The target was a bacterial protein containing a polymerase nucleotidyl transferase domain, and the sequence used may represent only one domain of it. The site lay across helices, loops and an adjoining strand, and offered both hydrophobic and charged side chains.

Target sequence: MAEKLLVDIERSVRELCAERGIPVESVRFFGSRVLGMAQEESDVDIVLVSPAFEGKDIFQRTGMAKGIHRALVKRFKVPFDIVFCSVSDWLHGSSPLLQEIRRVA

The binder was a nanobody, which began as: QVQLVESGGGLVQAGGSLRLSCAASGITDSIKLMGWYRQAPGKERELVAGITLSIGPPYYADSVKGRFTISRDNAKNTVYLQMNSLKPEDTAVYYCAARLDYDDDETYWGQGTQVTVSS

In silico complex, binder last:
Amino acid sequence: MAEKLLVDIERSVRELCAERGIPVESVRFFGSRVLGMAQEESDVDIVLVSPAFEGKDIFQRTGMAKGIHRALVKRFKVPFDIVFCSVSDWLHGSSPLLQEIRRVA
Amino acid sequence: QVQLVESGGGLVQAGGSLRLSCAASGITDSIKLMGWYRQAPGKERELVAGITLSIGPPYYADSVKGRFTISRDNAKNTVYLQMNSLKPEDTAVYYCAARLDYDDDETYWGQGTQVTVSS
Repeated sequence: MAEKLLVDIERSVRELCAERGIPVESVRFFGSRVLGMAQEESDVDIVLVSPAFEGKDIFQRTGMAKGIHRALVKRFKVPFDIVFCSVSDWLHGSSPLLQEIRRVA
Repeated sequence: QVQLVESGGGLVQAGGSLRLSCAASGITDSIKLMGWYRQAPGKERELVAGITLSIGPPYYADSVKGRFTISRDNAKNTVYLQMNSLKPEDTAVYYCAARLDYDDDETYWGQGTQVTVSS
């Protein structure tokens, strides 16, 4: 049951990215407990890894992904959090958050 | 409709510190991203630091990394920029920026606060 939901979500993310010309290297799911904040189990935490985010700041990345978060919430009726990573960020990023996500992913 | 008001700018000697604040009002529940840009005379605005209001690491320009820290209040209506070890090249108007996902990802801007670093 939960696996089917995540498969459907990943498919939707890939479709939404394709509509926007964003190549997808990977879609990763992780638990909200990594952030140290209490979140309901229904929250879906996503790392979207794309080579198209390379060299872009977070405002540019969010702009490229316009409407993805809204479409996911509308379709699946659950809260989403999305981290927009370049391939370089995912492989080499030193932030504590990314290190923890890579450890549990 | 989001309104952003910056404060905390001023004149400081090189090596000094300033703390900028950005208070957001209006439909703040829809804000997904906040950050600070700066613009020196005759130059384009450049991102200095950014933070998501959910998960994700903060972002910093290379020129300020290790010297500036972006943070937010737990109330989630205010973000801060702690600026340490200021240099004359940090002189600029600093603008708070916010982006809402559902509003076609428009960027909202504050009116700016002047930071002047004297040598």

Residues are numbered sequentially along each chain, without an antibody numbering scheme. All structures and outcomes were computed, and none was tested experimentally. Each design was made from, and compared with, the best so far, termed the incumbent. Mutated residues always belong to the binder.

The first design had methionine in place of Arg99 and glutamate in place of Asp101, both in CDR3. Arg99 had rested on the target's Phe59 and hydrogen-bonded to its backbone, while Asp101 had grazed target His69 and Arg70. Predicted affinity was essentially unchanged, and the starting design stayed. Met99 lay against target Phe59 and Thr62, and Glu101 hydrogen-bonded to His69, gains that may have offset the lost backbone bond.

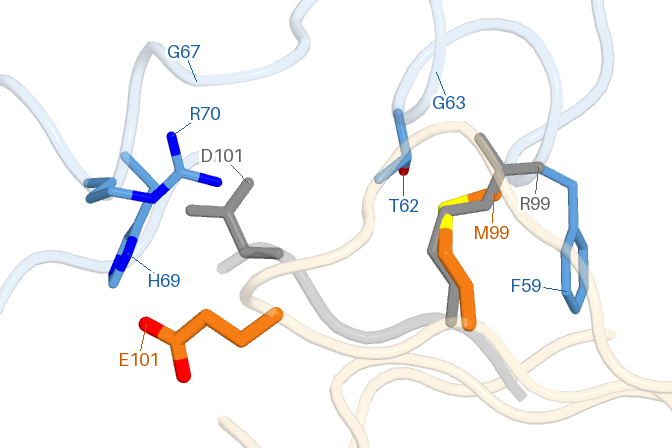
Met99 and Glu101 with target Phe59, Thr62, His69 and Arg70, with old side chains in gray, new ones in orange and target residues in blue. In every panel, a dashed line is a polar contact in that particular model; some don't hold up in repeat predictions, and the text doesn't count them.

Next came aspartate in place of Leu33 (CDR1), histidine in place of Gly56 (CDR2) and phenylalanine in place of Arg99. Leu33 had covered target Ile58 and Phe59, Gly56 had brushed target Val83 and Leu97, and Arg99 had engaged Phe59. The combination was expected to reduce affinity. No reliable binding geometry emerged, although a carboxylate against hydrophobic side chains was one plausible cost.

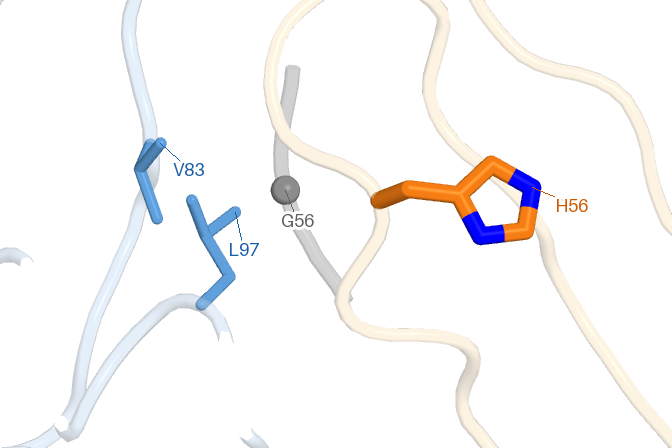
Histidine in place of Gly56, overlaid on the earlier pose beside target Val83 and Leu97.

The third design put leucine in place of Tyr102, which had no lasting contact, and tyrosine in place of Asp105, which lay against target Lys66. Lower affinity was predicted. The binder could not be placed with confidence, but losing an acid beside the lysine may have contributed.

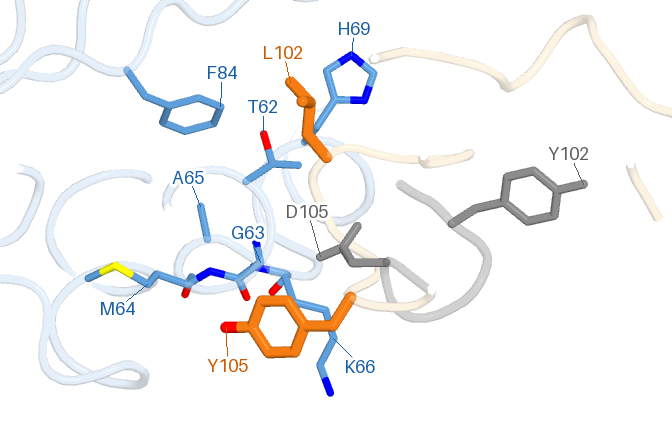
Leu102 and Tyr105, overlaid on the earlier pose near target residues including Thr62, Lys66 and His69.

Leucine in place of Ile55, a CDR2 residue touching target Phe30, Asp45, Asp81 and Val83, was paired with tryptophan in place of Arg99, the neighbor of target Phe59. This too was expected to reduce affinity. The pose was uncertain, and a rigid ring may have fitted poorly where flexible chains had been tolerated.

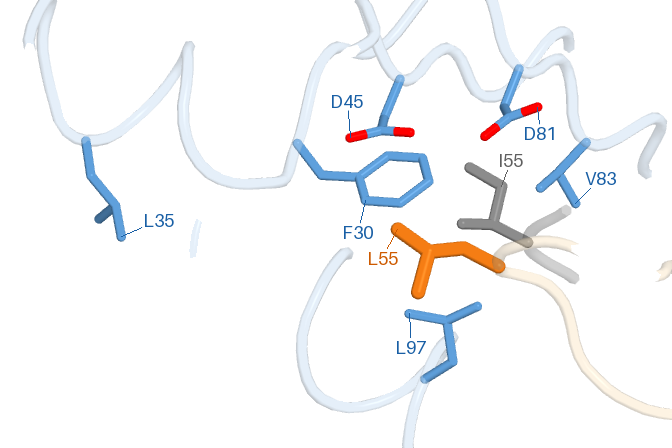
Leucine in place of Ile55, with target Phe30, Asp45, Asp81 and Val83.

The fifth design carried arginine in place of Pro57, which had touched target Leu98 from CDR2, and methionine in place of Arg99 at target Phe59. It was expected to enhance affinity and became the incumbent. Arg57 formed a salt bridge with target Asp81 and lay along Val83 and Leu97, while Met99 covered target Phe59, Thr62 and Gly63. The binder's Lys32 reached target Thr62, and its Ile55 left target Phe30. Because Met99 had earlier appeared without net benefit, the arginine was the likelier contributor, its charged tip and aliphatic stem suiting an acid flanked by hydrophobic residues.

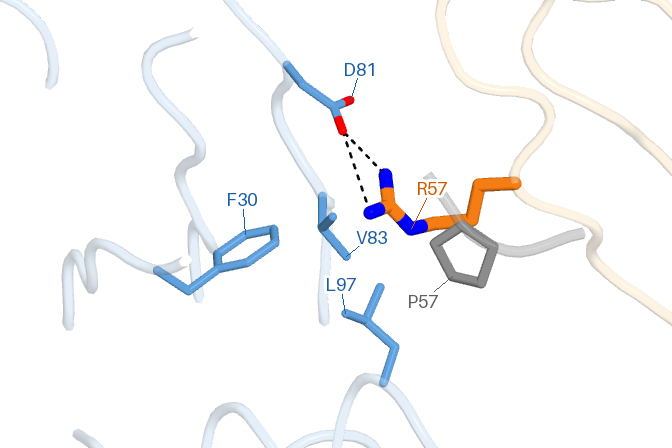
Arginine in place of Pro57 with target Asp81, Val83 and Leu97, the old binder overlaid on the new pose.

Lysine was then tried in place of Leu33, on target Ile58 and Phe59, with asparagine in place of both Asp101 and Asp104, which had skimmed target His69 and Arg70, and Lys66, respectively. A large reduction in affinity was predicted. No dependable pose was found, but charging a hydrophobic contact and removing acids near basic residues could both have been costly.

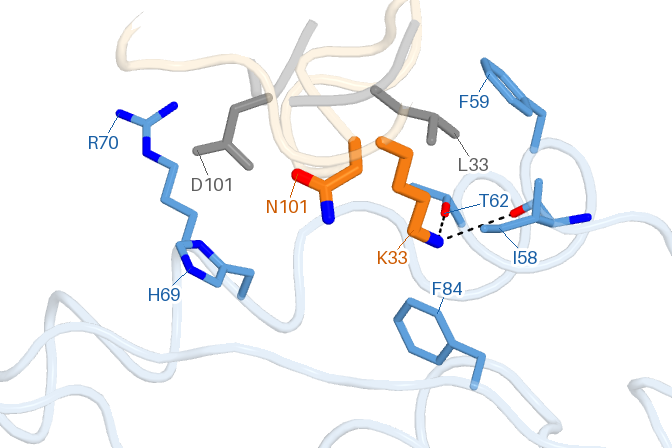
Lys33 and Asn101 with target Ile58, Phe59, His69 and Arg70.

The seventh design had glutamine in place of Gly35 (CDR1), tyrosine in place of Arg57 and glutamine in place of Tyr59 (CDR2). The old residues had, in turn, grazed target Phe59, paired with target Asp81 and rested on target Ile58. The set was expected to reduce affinity greatly. Its geometry remained unresolved, though tyrosine could not have kept the salt bridge.

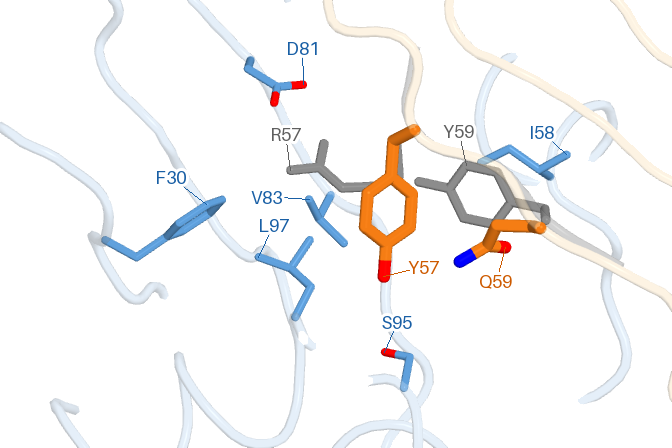
Tyr57 and Gln59, overlaid on the earlier pose with target Ile58, Asp81, Val83 and Leu97.

Threonine in place of Ile55, beside target Asp81, was combined with aspartate in place of Tyr102, which had brushed target Arg70, and valine in place of Thr107, on target Phe59. With affinity expected to be enhanced, this design became the incumbent. Thr55 still touched Asp81, Asp102 remained at the fringe of Arg70, and Val107 had no consistent contact. The contacts did not explain the gain, although a polar group beside an acid and a negative charge near an arginine might have helped.

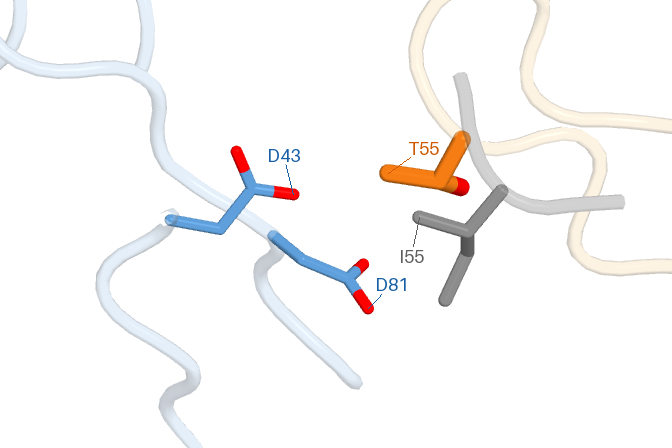
Threonine in place of Ile55, with target Asp43 and Asp81.

The ninth design placed arginine at Ser30, threonine at Pro58 and glycine at Glu106, none of which had steadily touched the target. No appreciable change in affinity was expected, and the incumbent was kept. The new residues were equally detached, which probably explained the tolerance, although the binder's Asp105 slipped off target Lys66.

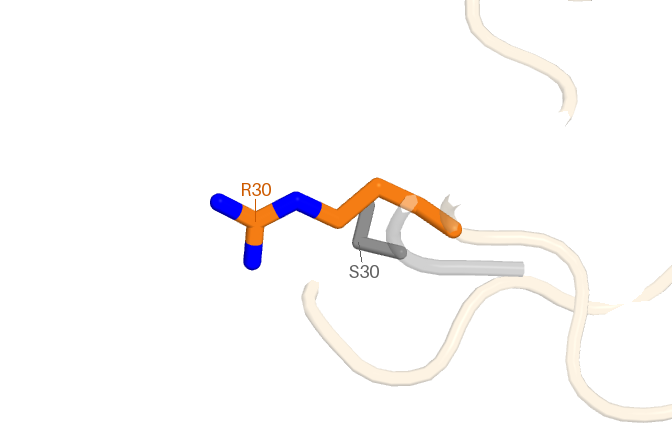
Arginine in place of Ser30, with no target residue close enough to be drawn.

Glutamate in place of Lys32, a CDR1 residue by now only grazing target Thr62, came with valine in place of Thr52, a CDR2 residue without steady contact. The pair was expected to enhance affinity and was carried forward. Glu32 lightly touched target Thr62 and His69, Val52 stayed clear, and the binder's Met99 and Asp105 settled against target Gly63. The charge reversal may have suited the basic surface nearby, but neither mutation was tested alone.

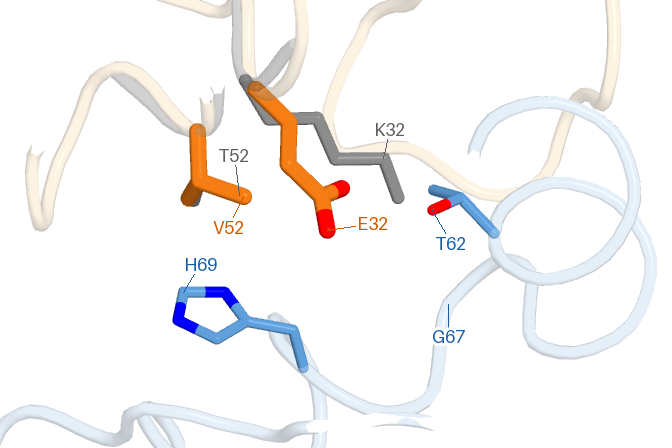
Glu32 and Val52, with target Thr62, Gly67 and His69.

The eleventh design had phenylalanine in place of both Tyr59, on target Ile58, and Asp102, at the edge of target Lys66, Gly67 and Arg70. Predicted affinity fell. The new ring at 59 still met Ile58, and Phe102 only brushed Lys66 and Arg70, so the loss of charge or of the hydroxyl was a likelier cause than lost packing.

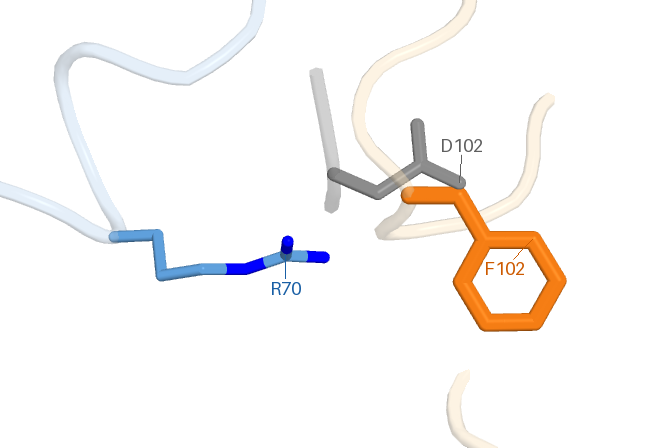
Phenylalanine in place of Asp102, with target Arg70.

Leucine in place of Arg57, the partner of target Asp81, was tested with serine in place of Asp103, which had skimmed target Lys66 and Gly67. These mutations were expected to reduce affinity. Leu57 lost the salt bridge and scarcely reached target Val83 and Leu97, and the binder's Asp105 left target Gly63. A new backbone hydrogen bond from Ser103 to Lys66 apparently did not compensate.

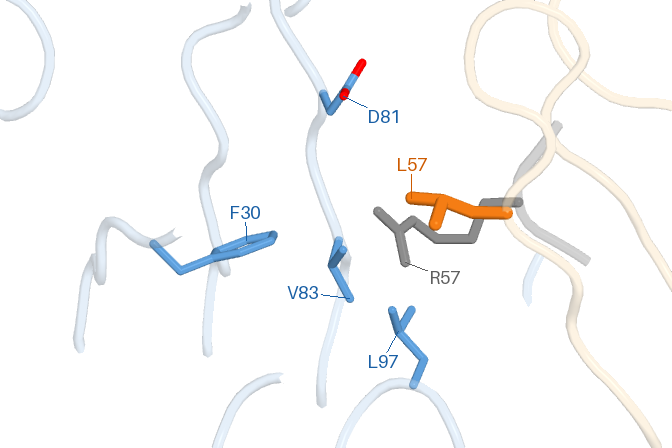
Leucine in place of Arg57, with target Phe30, Asp81, Val83 and Leu97.

The thirteenth design put alanine in place of Leu33 and serine in place of Met99, which together had covered target Ile58, Phe59, Thr62 and Gly63. A steep drop in affinity was predicted. Both short side chains retained only Phe59, and the binder's Val107, which had regained that ring, lost it. The patch was probably left underfilled, even though framework Leu47 reached target Ile58.

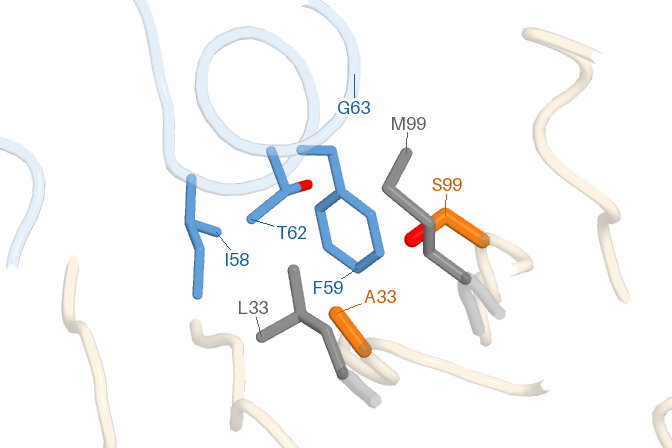
Ala33 and Ser99, with target Ile58, Phe59, Thr62 and Gly63.

Alanine in place of Leu33, on target Ile58, Phe59 and Thr62, was next joined by tyrosine in place of Arg57, which had paired with target Asp81. This was expected to reduce affinity sharply. Ala33 again kept only Phe59, and Tyr57 lay on target Val83, Leu97 and Leu98 without a salt bridge. The binder's Val52 reached target Ile58 and its Tyr59 hydrogen-bonded to the backbone of target Phe84, while its Asp105 left target Gly63. The added contacts seemingly could not replace the leucine's bulk and the arginine's charge.

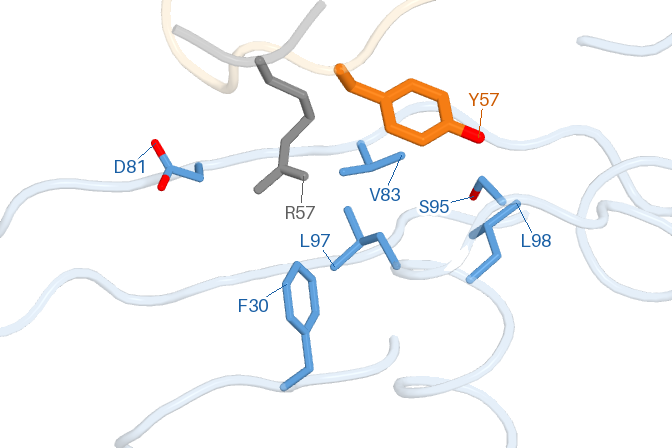
Tyrosine in place of Arg57, with target Asp81, Val83, Leu97 and Leu98.

The fifteenth design had leucine in place of Glu32, lysine in place of Tyr59 and serine in place of Val107. The old residues had, respectively, brushed target Thr62 and His69, rested on target Ile58 and touched target Phe59. The model pointed to reduced affinity. Lys59 and Ser107 barely reached their former partners, Leu32 grazed target Thr62 and Lys66, and the binder's Asp105 lost target Gly63. Thinner hydrophobic cover and a lost acid may both have mattered.

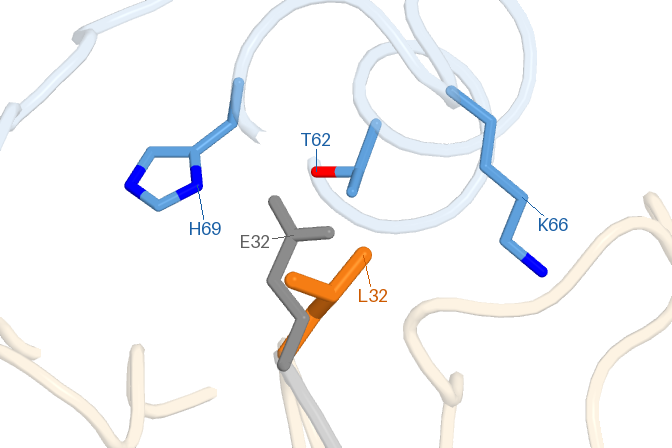
Leucine in place of Glu32, with target Thr62, Lys66 and His69.

Arginine in place of Met34 (CDR1), marginally touching target Phe59, accompanied tryptophan in place of Asp104, marginally touching target Lys66. Affinity was expected to decline. The same faint contacts persisted and offered no explanation, though residue 34 usually points into the nanobody core, where a charge is poorly accommodated.

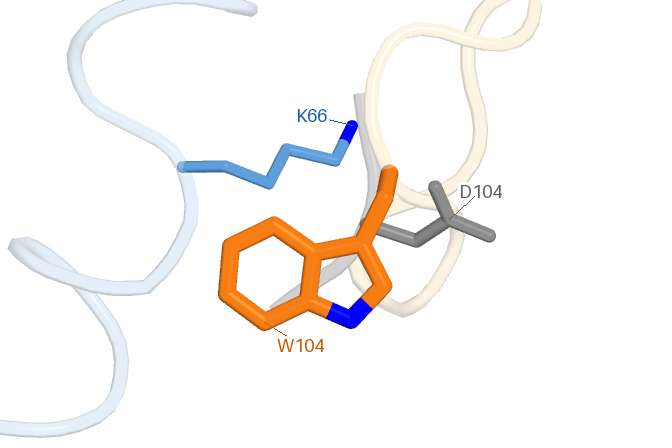
Tryptophan in place of Asp104, with target Lys66.

Leucine in place of Arg57, the partner of target Asp81, was also combined with glutamate in place of Asp101, which in the incumbent hydrogen-bonded to target His69 and made a backbone hydrogen bond with Arg70. The pair was expected to reduce affinity. Leu57 merely grazed target Val83, and Glu101 kept only the His69 bond. As the glutamate had once appeared without net harm, the missing salt bridge was the more likely cause.

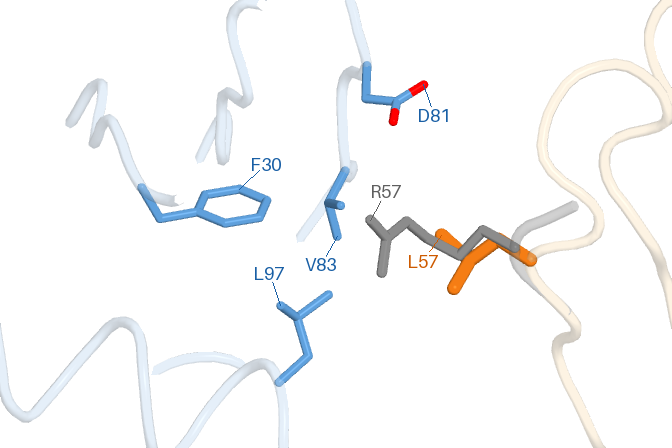
Leucine in place of Arg57, with target Phe30, Asp81, Val83 and Leu97.

The tenth design was therefore the best overall, carrying Glu32, Val52, Thr55, Arg57, Met99, Asp102 and Val107. Its predicted affinity was far above that of the starting design, although its interface was modelled with only moderate confidence.

Final sequence: QVQLVESGGGLVQAGGSLRLSCAASGITDSIELMGWYRQAPGKERELVAGIVLSTGRPYYADSVKGRFTISRDNAKNTVYLQMNSLKPEDTAVYYCAAMLDDDDDEVYWGQGTQVTVSS

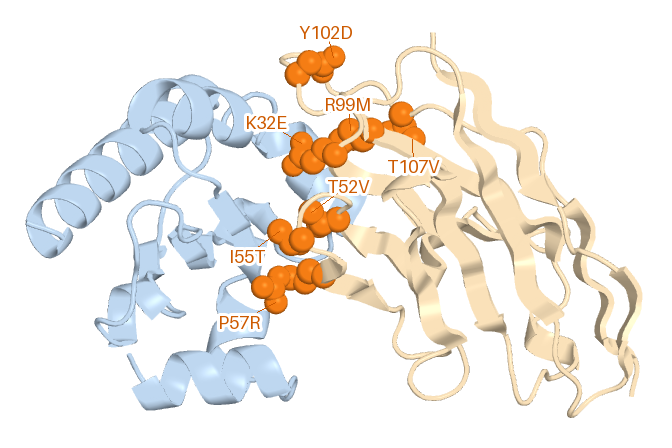
The final complex, with the target in pale blue, the binder in pale orange and side chains differing from the start as orange spheres.

The predictions favored close hydrophobic cover of target Ile58, Phe59 and Thr62, supplied by the binder's Leu33, Tyr59 and Met99 and supported by Tyr37, Leu47, Ala97 and Val107, with Tyr37 also hydrogen-bonding to target Asp57. They favored arginine at binder position 57, reaching target Asp81 across Val83 and Leu97, and acidic residues, including Asp101 and Asp105, facing target Lys66, His69 and Arg70. Designs fared worse when they shrank or charged Leu33, put serine or an aromatic ring at 99, replaced Arg57 with an uncharged residue, or removed aspartates from CDR3. Since mutations always came in groups, these preferences remained inferences.